The target is a helix-turn-helix transcriptional regulator from Sphingomonadaceae, a member of a broad class of proteins that typically bind DNA; the sequence shown may be a single domain of a longer chain. The binder is a nanobody, a single antibody domain that meets its target mainly through three loops, CDR1, CDR2 and CDR3.

Target sequence: MNKVADFDKNAIFAEEALVVDVQIFLNTLMHEKGVSRSDLAKAMGVSRARISQLFSDECTNLTVRLFARAAYALGEKVELDCDHFRLVRERSLSKAMGKAENVWPLWKHVEEEGDKELDVYHDKLLVFLGCEEMEVAA

Starting nanobody: QVQLVESGGGLVRTGGSLRLSCAASGSNLILGIFKWYRQAPGLQREWIATINVGGRVTYASSVEGRFTGSRENEETVYLYLNNLEPEDTAVYYCEVTVLFRHETYWGQGTQVTVSS

Predicted structure:
């Protein structure tokens, strides 16, 4: 028995789940776009048998390159994601929303004060929040 | 390099029918999805129908039941316009997205005018 067989069962489930998710991903795209396995094989320059094996329950030849080529032939550029990156995006979105919520009503300040200091304050707030390219509209 | 030519537009009376055609020239339309759009003067372009690679058609709710899309082959699609109303007056555009090439092409459009 090798060390892979003694590996954590949760890691093995994650491996198998990802293979199934890739198969579902491609099947769903093909169904929605009306692309048959024969069509995909011709577009990729591989045999129909090679495409059928990609979707088999015992797929052991799924490579990142094969997956990427299949998705590309279907008009899609696949992006990687995981919980860590999803959390980073959620924190960045919350930060941007907080900037919008924390910005004083520009119209109210301009109407009441109408001075240059209000504009400077608003600019400093944008720099403080680290979002210089995102101008806040009221 | 794909060129699309729409045809079949014209002047028709309310309640009339037209068949629009969209023909792609240029070999190698690999996995092409066709779409029909229309644009009335002063309005934004409106999606009407999508004809996928296998020929399945989906429709905008505004035209479902009156318009019928079909696919003759990899290079040619039709749009049958039935029970036309003055509100259907627009320039009708065909679009093809060649999935394998990640490229999208437009036709120049064909005018449909529906008189009362």
């Amino acid at each position: 028995m090798n060390k892979v067989a003694d590996f954590d069962k949760n890691a093995i489930f994650a491996e198998e789940a990802l293979v199934v998710d890739v198969q579902i991903f491609l099947n769903t795209l093909m169904h929605e776009k009306g692309v048959s396995r024969s069509d995909l094989a011709k577009a990729m320059g591989v045999s129909r048998a090679r495409i059928s094996q990609l979707f088999s329950d015992e797929c052991t030849n799924l490579t990142v390159r094969l997956f990427a080529r299949a998705a590309y032939a279907l008009g899609e550029k696949v992006e990687l994601d995981c919980d860590h990156f999803r959390l980073v995006r959620e924190r960045s979105l919350s930060k941007a929303m907080g900037k919008a919520e924390n910005v004083w009503p520009l119209w109210k300040h301009v109407e009441e004060e109408g001075d240059k200091e209000l504009d400077v304050y608003h600019d400093k707030l944008l720099v403080f929040l680290g979002c210089e390219e995102m101008e806040v509209a009221a | 390099q794909v060129q699309l030519v729409e045809s079949g537009g014209g002047l028709v009376r309310t309640g009339g029918s037209l068949r629009l055609s969209c023909a792609a020239s240029g070999s190698n339309l690999i996995l092409g999805i066709f779409k029909w759009y229309r644009q009335a003067p002063g309005l934004q372009r409106e999606w009407i129908a999508t004809i996928n690679v296998g020929g399945r058609v989906t429709y905008a709710s505004s035209v479902e039941g009156r318009f019928t899309g079909s696919r003759e082959n990899e290079e040619t699609v039709y749009l049958y316009l039935n029970n036309l109303e003055p509100e259907d007056t627009a320039v009708y555009y065909c679009e093809v997205t060649v999935l394998f090439r990640h490229e999208t092409y437009w036709g120049q459009g064909t005018q449909v005018t529906v008189s009362s």

Residues in both chains are numbered sequentially from the first one shown, not by an antibody scheme. Every structure described here was computed, and so was every binding effect: none of it was measured in a laboratory.

The site combined helix and loop. One part was a run from Glu32 to Val35 of the target, where a helix gave way to a loop at Gly34. Beside it lay Ala43, on another helix, and a stretch from Tyr72 to Lys77 that passed from helix into loop. The surface therefore offered small nonpolar patches, charged side chains and exposed backbone. In the starting model, CDR1 placed Ile30 and Leu31 against target Ala43, with Leu31 also reaching target Val35. CDR2 ran along target residues 32 to 35, and CDR3 covered Ala43 and the 72 to 77 stretch.

The first mutant carried two substitutions, serine in place of Gly54 and serine in place of His102. Gly54, in CDR2, paired backbone to backbone with target Gly34. His102, in CDR3, hydrogen-bonded through its side chain to the backbone of target Tyr72 and lay against Tyr72, Gly75, Glu76 and Lys77. Versus the incumbent, the double mutant was predicted to bind far worse, and the starting design was retained. Neither serine could be placed reliably in the model, so its new contacts are unknown. Serine is much smaller than histidine and probably could not cover the same surface, but the pair does not show which change mattered more.

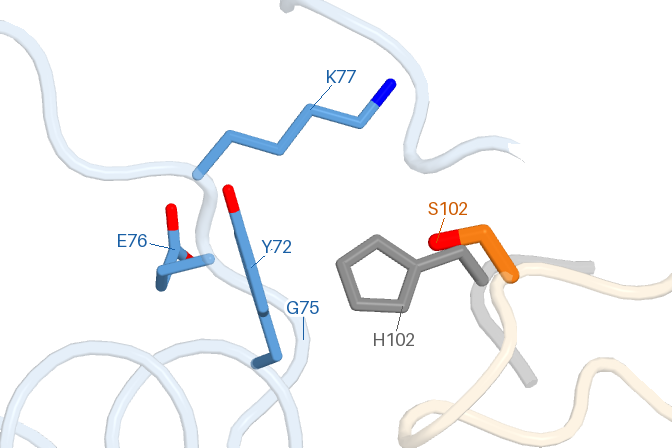
Serine in place of His102, with the old side chain in gray, the new one in orange and target residues Tyr72, Gly75, Glu76 and Lys77 in blue. Dashes in these pictures mark polar contacts in a single prediction; some don't hold up in repeat predictions, and the text doesn't count them.

The second mutant changed His102 alone, to glycine. The histidine's contacts were those just described: a side-chain hydrogen bond to the backbone of target Tyr72 and packing across Tyr72 to Lys77. The substitution was flagged as a possible affinity loss, and the predicted loss was large; the starting design stayed in place. The glycine's position was also uncertain. Since glycine has no side chain, the likeliest reason is that nothing remained to make the hydrogen bond or fill the space.

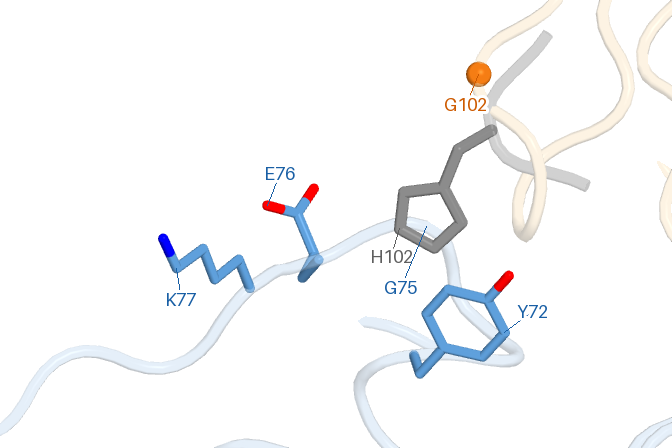
Glycine in place of His102, beside target residues Tyr72, Gly75, Glu76 and Lys77.

Next came histidine in place of Leu99, in CDR3. The leucine packed on target Lys33, Leu74 and Gly75, setting a nonpolar side chain against target Leu74. The mutant was predicted to be a much worse binder, and the incumbent was unchanged. No trustworthy placement emerged for His99. A plausible reason is polarity: an imidazole ring is a poorer partner than leucine for a nonpolar neighbor.

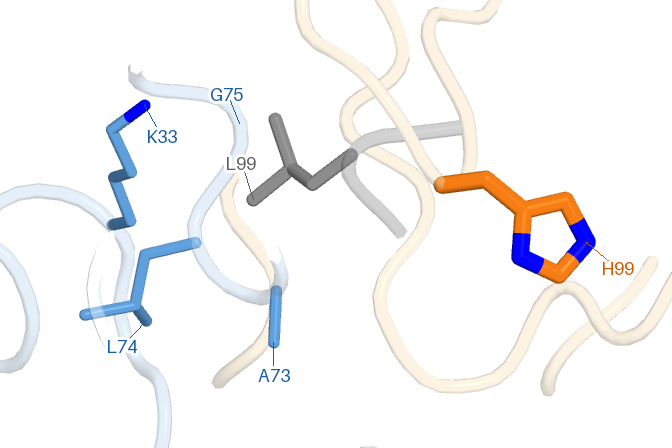
Histidine in place of Leu99, laid onto the earlier design's pose near target residues Lys33, Ala73, Leu74 and Gly75.

The fourth mutant had phenylalanine in place of Ile30, in CDR1. The isoleucine touched only target Ala43. Predicted affinity went up, and the phenylalanine was carried forward into a new incumbent. Phe30 packed on target Asp39, Lys42 and Ala43. Elsewhere, binder Phe100 gained a backbone-to-backbone hydrogen bond with target Ala73, while Leu31 lost its contact with Ala43. The larger aromatic side chain probably helped by covering more of the helix.

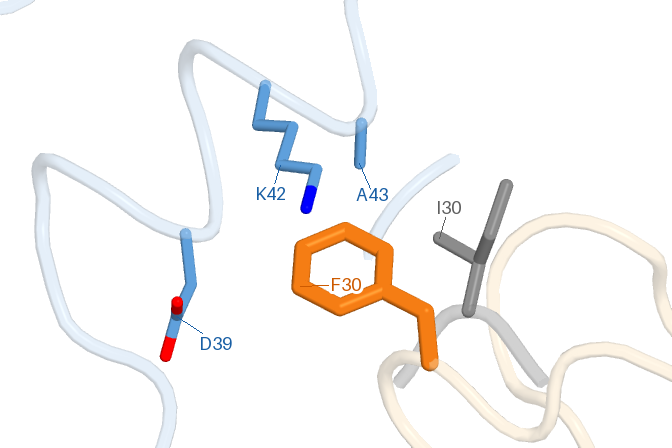
Phenylalanine in place of Ile30, with target residues Asp39, Lys42 and Ala43.

Two CDR2 substitutions followed, methionine in place of Val53 and methionine in place of Arg56. Val53 paired with target Lys33 through its backbone and packed on target Val35; the Arg56 side chain hydrogen-bonded to the backbone of target Glu32. Versus the incumbent, this mutant was predicted to bind far worse, and it was set aside. Met53 kept the backbone pairing but packed on target Gly34 instead of Val35, and Met56 merely packed on Glu32. Removing a positive charge beside an acidic residue may have contributed, though the two changes cannot be separated.

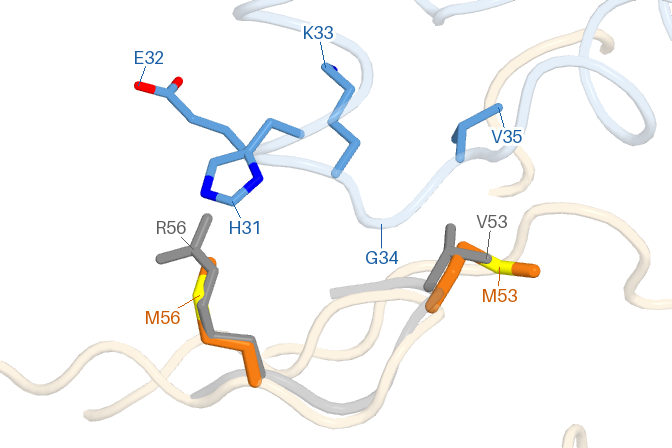
Methionine in place of both Val53 and Arg56, with the old binder laid onto the new pose and target residues His31 to Val35 shown.

The sixth mutant joined glutamate in place of Asn52 with leucine in place of Phe100. The Asn52 side chain, in CDR2, hydrogen-bonded to the backbone of target Glu32 and packed on target Lys33. Phe100, in CDR3, packed on target Ala43 and Ala73 and shared a backbone hydrogen bond with Ala73. The pair was flagged as a possible affinity loss, again a large one by prediction, and the incumbent held. Neither new residue was modelled with confidence. Glutamate would bring a negative charge close to target Glu32, which may have been unfavorable, but the share of each substitution is unknown.

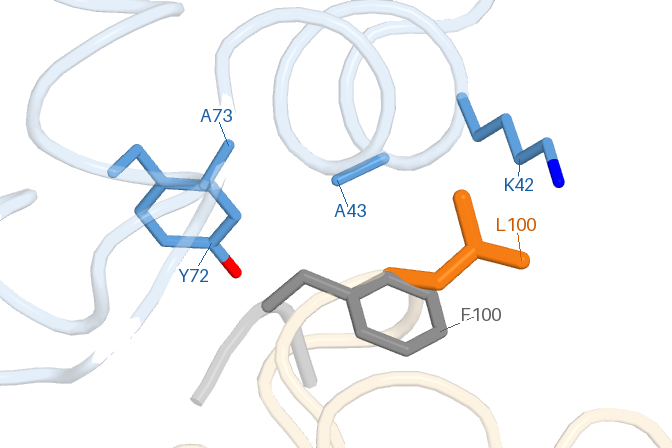
Leucine in place of Phe100, near target residues Lys42, Ala43, Tyr72 and Ala73.

Two neighbors in CDR1 were then changed, with methionine in place of Leu31 and alanine in place of Gly32. Leu31 packed on target Val35 and Asp39, whereas Gly32 had no lasting contact with the target. The double mutant was predicted to be a better binder, and both substitutions were carried forward. Met31 kept the contacts with Val35 and Asp39 and added Ala43; Ala32 still touched nothing. Methionine's longer, flexible side chain may account for the added contact, but an indirect contribution from Ala32 cannot be excluded.

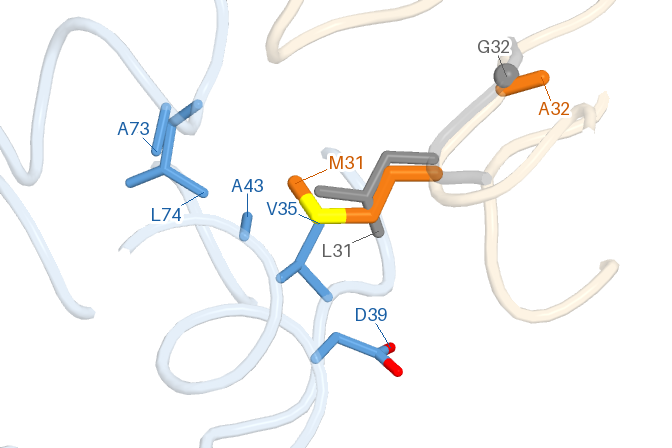
Methionine in place of Leu31 and alanine in place of Gly32, with target residues Val35, Asp39, Ala43, Ala73 and Leu74.

The eighth mutant had isoleucine in place of Val53. In the new incumbent this valine paired with target Lys33 through its backbone and packed on target Lys33, Gly34 and Val35. Predicted affinity went down, and valine was kept. Ile53 preserved the backbone pairing but packed only on Gly34, and neighboring Gly54 lost its own backbone hydrogen bond with Gly34. Isoleucine is only slightly larger than valine, yet the added bulk may have been enough to disturb this close backbone contact.

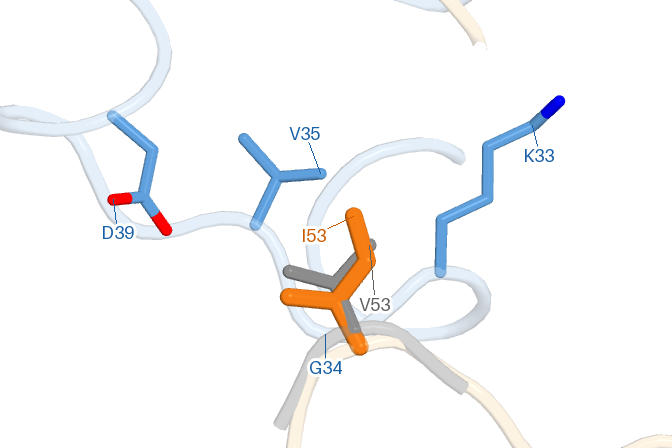
Isoleucine in place of Val53, with target residues Lys33, Gly34, Val35 and Asp39.

Proline was next put in place of both Phe30 and Arg56. Phe30 packed on target Asp39, Lys42 and Ala43, and the Arg56 side chain hydrogen-bonded to the backbone of target Glu32. Versus the incumbent, the double mutant was predicted to bind far worse, and neither proline was retained. Both left their positions without a steady target contact. Proline is smaller than phenylalanine and lacks arginine's charge, so each change could have contributed.

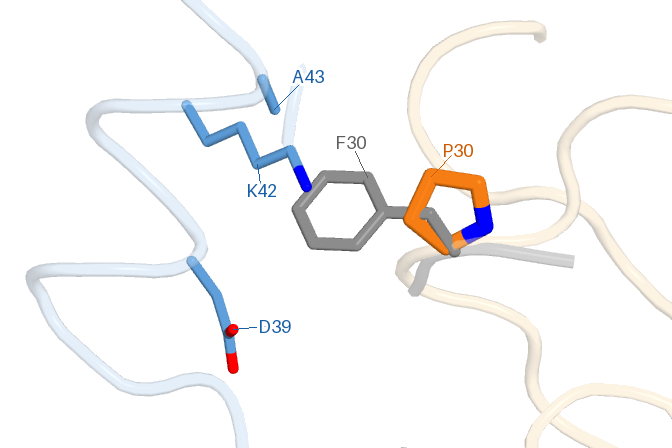
Proline in place of Phe30, beside target residues Asp39, Lys42 and Ala43.

The tenth mutant combined arginine in place of Ile33 with phenylalanine in place of Leu99. Ile33, in CDR1, packed on target Lys33; Leu99 packed on target Lys33, Leu74 and Gly75. The flag was for a possible affinity loss, predicted to be large, and the incumbent remained. Neither residue found a dependable position. Arginine would have set a positive charge near that of Lys33, a likely source of repulsion, while the effect of Phe99 cannot be isolated.

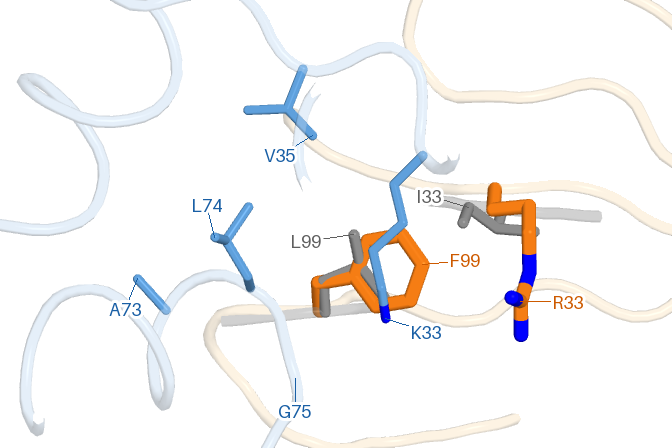
Phenylalanine in place of Leu99 and arginine in place of Ile33, with target residues Lys33, Val35, Ala73, Leu74 and Gly75.

In the following mutant, phenylalanine took the place of Leu29 and aspartate the place of Phe100. Leu29, in CDR1, had no steady target contact. Phe100 packed on target Ala43 and Ala73 and shared a backbone hydrogen bond with Ala73. This was predicted to be a better binder, and both substitutions entered the incumbent. Phe29 still made no steady contact, while Asp100 packed on the same two alanines without the backbone hydrogen bond. The contacts do not explain the gain, nor do they show which substitution produced it.

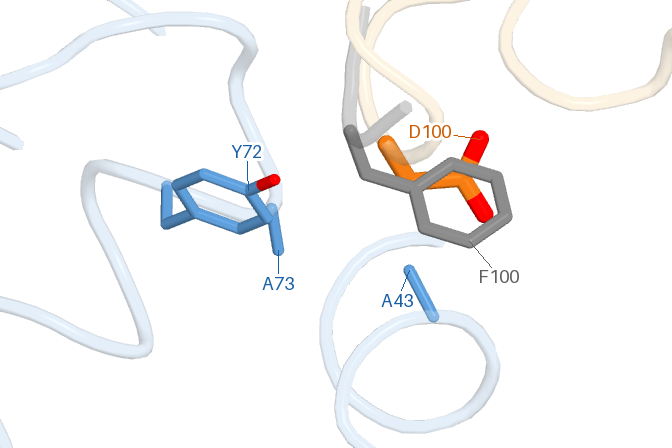
Aspartate in place of Phe100, with the old binder laid onto the new pose and target residues Ala43, Tyr72 and Ala73 shown.

Serine in place of Val53 was then paired with glycine in place of His102. Val53 paired with the backbone of target Lys33 and packed on Gly34 and Val35; His102 hydrogen-bonded to the backbone of target Tyr72 and packed across Tyr72 to Lys77. Predicted affinity went down sharply, and the incumbent was unaltered. Neither new residue could be placed with assurance. Loss of the histidine side chain is a likely contributor, since glycine alone at that position had also been predicted to be very costly; the part played by Ser53 is unclear.

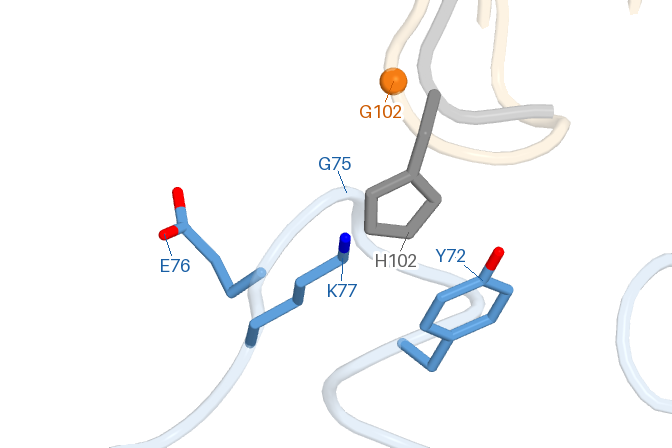
Glycine in place of His102, laid onto the earlier design's pose near target residues Tyr72, Gly75, Glu76 and Lys77.

The next pair was methionine in place of Thr50 and valine in place of Leu99. Thr50, in CDR2, had no steady target contact, while Leu99 packed on target Lys33, Leu74 and Gly75. Versus the incumbent, the mutant was predicted to bind far worse, and it was not adopted. Met50 made only a marginal contact with target Glu32, and Val99 kept Leu74 alone. Valine's shorter side chain probably covered less of the surface, although Met50 may also have done harm.

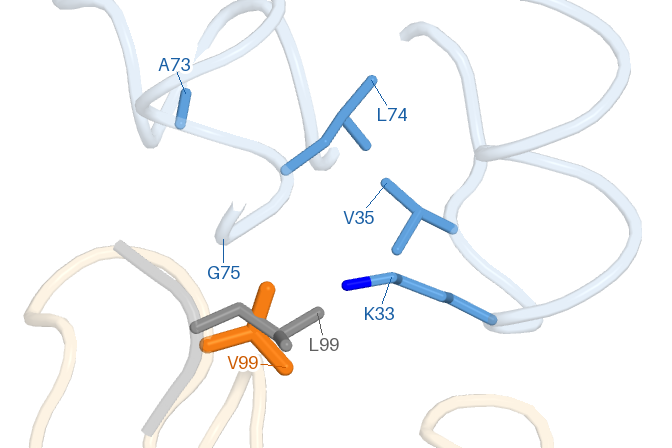
Valine in place of Leu99, with target residues Lys33, Val35, Ala73, Leu74 and Gly75.

Arginine was then tried in place of Phe30, which packed on target Asp39, Lys42 and Ala43. The substitution was flagged as a possible affinity loss, a plain one by prediction, and phenylalanine stayed. Arg30 packed only on target Lys42, bringing two positive charges close together. That repulsion, with the loss of the aromatic ring's wider contact, is the likely reason.

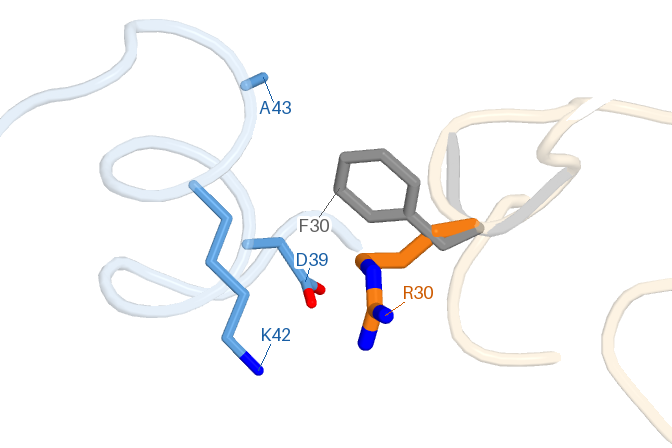
Arginine in place of Phe30, beside target residues Asp39, Lys42 and Ala43.

Two aromatic substitutions in CDR2 came next, tyrosine in place of Thr50 and phenylalanine in place of Arg56. Thr50 lacked a steady contact; the Arg56 side chain now hydrogen-bonded to the backbone of target His31. The double mutant was predicted to be a worse binder, and the incumbent was kept. Tyr50 did hydrogen-bond to the backbone of target Glu32, but Phe56 touched nothing steadily and the whole pose shifted. Asn52 gained target Gly34 and Val53 gained Lys33, while Phe30 lost Asp39 and Ile33 lost Lys33. The larger side chains may have forced this shift, though their effects cannot be divided.

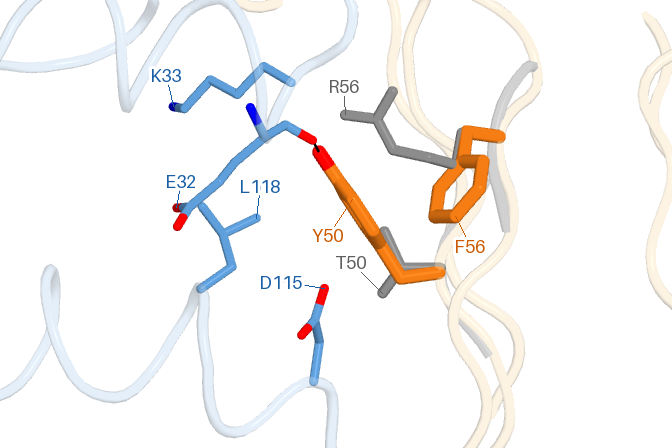
Tyrosine in place of Thr50 and phenylalanine in place of Arg56, with the old binder laid onto the new pose and target residues Glu32, Lys33, Asp115 and Leu118 shown.

The sixteenth mutant had lysine in place of Arg56 and tyrosine in place of Asp100. Arg56 hydrogen-bonded to the backbone of target His31, and Asp100 packed on target Ala43 and Ala73. Predicted affinity stayed about the same, so the incumbent was not replaced. Lys56 made no steady contact, whereas Tyr100 packed on both alanines and regained the backbone hydrogen bond with Ala73; Val53 lost Gly34. Lysine does preserve arginine's positive charge, which may have softened the loss of contact, but a gain at one position could equally have hidden a loss at the other.

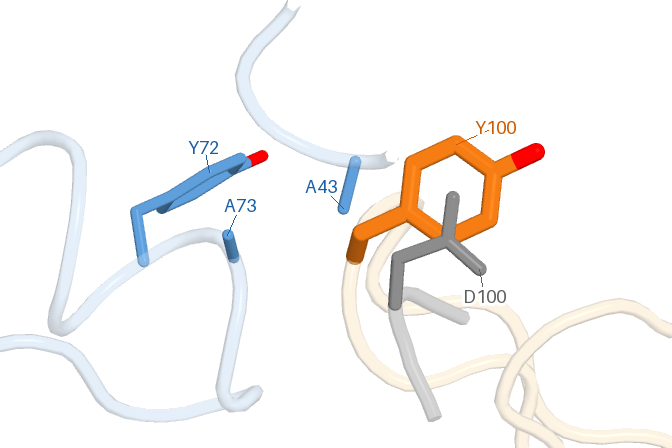
Tyrosine in place of Asp100, near target residues Ala43, Tyr72 and Ala73.

The last mutant put proline in place of Gly54, whose backbone paired with that of target Gly34. Versus the incumbent, it was predicted to bind far worse, and glycine was retained. Pro54 packed on Gly34 but lost the backbone hydrogen bond. Phe30 also lost Asp39, and Val53 lost both Gly34 and Val35. Proline's rigid ring, much bulkier than glycine, probably did not suit so close an approach.

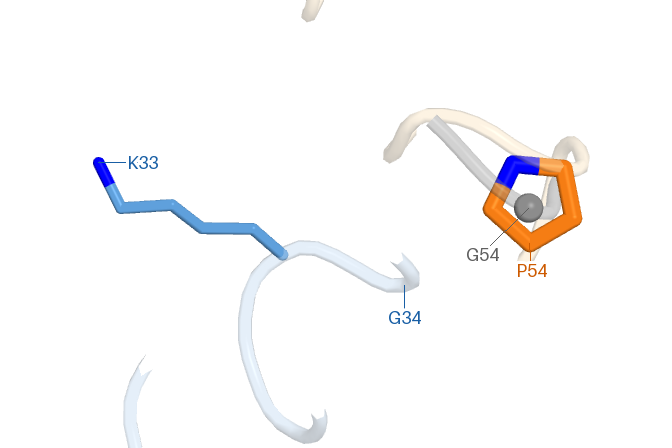
Proline in place of Gly54, with target residues Lys33 and Gly34.

The overall best was therefore the design with Phe29, Phe30, Met31, Ala32 and Asp100, predicted to bind far better than the starting nanobody, through an interface modelled with moderate confidence.

Final nanobody: QVQLVESGGGLVRTGGSLRLSCAASGSNFFMAIFKWYRQAPGLQREWIATINVGGRVTYASSVEGRFTGSRENEETVYLYLNNLEPEDTAVYYCEVTVLDRHETYWGQGTQVTVSS

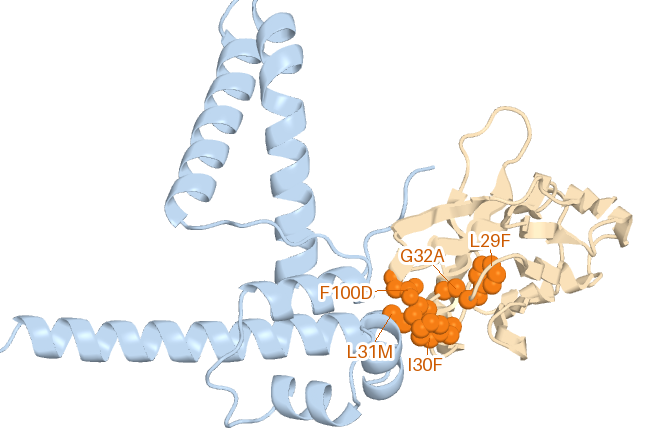
The whole final complex, with the target in pale blue, the nanobody in pale orange and the side chains that differ from the start as orange spheres.

For this target, the predictions favor a binder that meets three areas at once. Over the helix bearing target Asp39, Lys42 and Ala43, position 30 wants a broad aromatic side chain: phenylalanine surpassed isoleucine, and arginine beside Lys42 was unfavorable. Methionine at 31 suits the nonpolar ground between Val35 and Ala43, although it was tested only together with Ala32.

Along target residues 31 to 35, CDR2 needs a close backbone fit. Glycine at 54 and valine at 53 appear best, since proline at 54 and isoleucine at 53 each lowered predicted affinity alone. Asparagine at 52 is worth keeping for its hydrogen bond to the backbone of Glu32, and a positive charge at 56 seems prudent, but both suggestions rest on combined substitutions. Arginine at 33, facing target Lys33, is best avoided, with the same reservation.

On the 72 to 77 stretch, histidine at 102 is the clearest requirement: it joins a hydrogen bond to the backbone of Tyr72 with wide packing, and glycine there was predicted to be very costly. Leucine at 99 suits Leu74 and its neighbors; histidine failed there alone in the predictions, and valine and phenylalanine failed in combinations. Position 100, against Ala43 and Ala73, looks more permissive, since aspartate and tyrosine both appeared in favorable designs, though never as the only change. Side chains that touch nothing, such as those at 29 and 32, may still matter, but these models do not show how.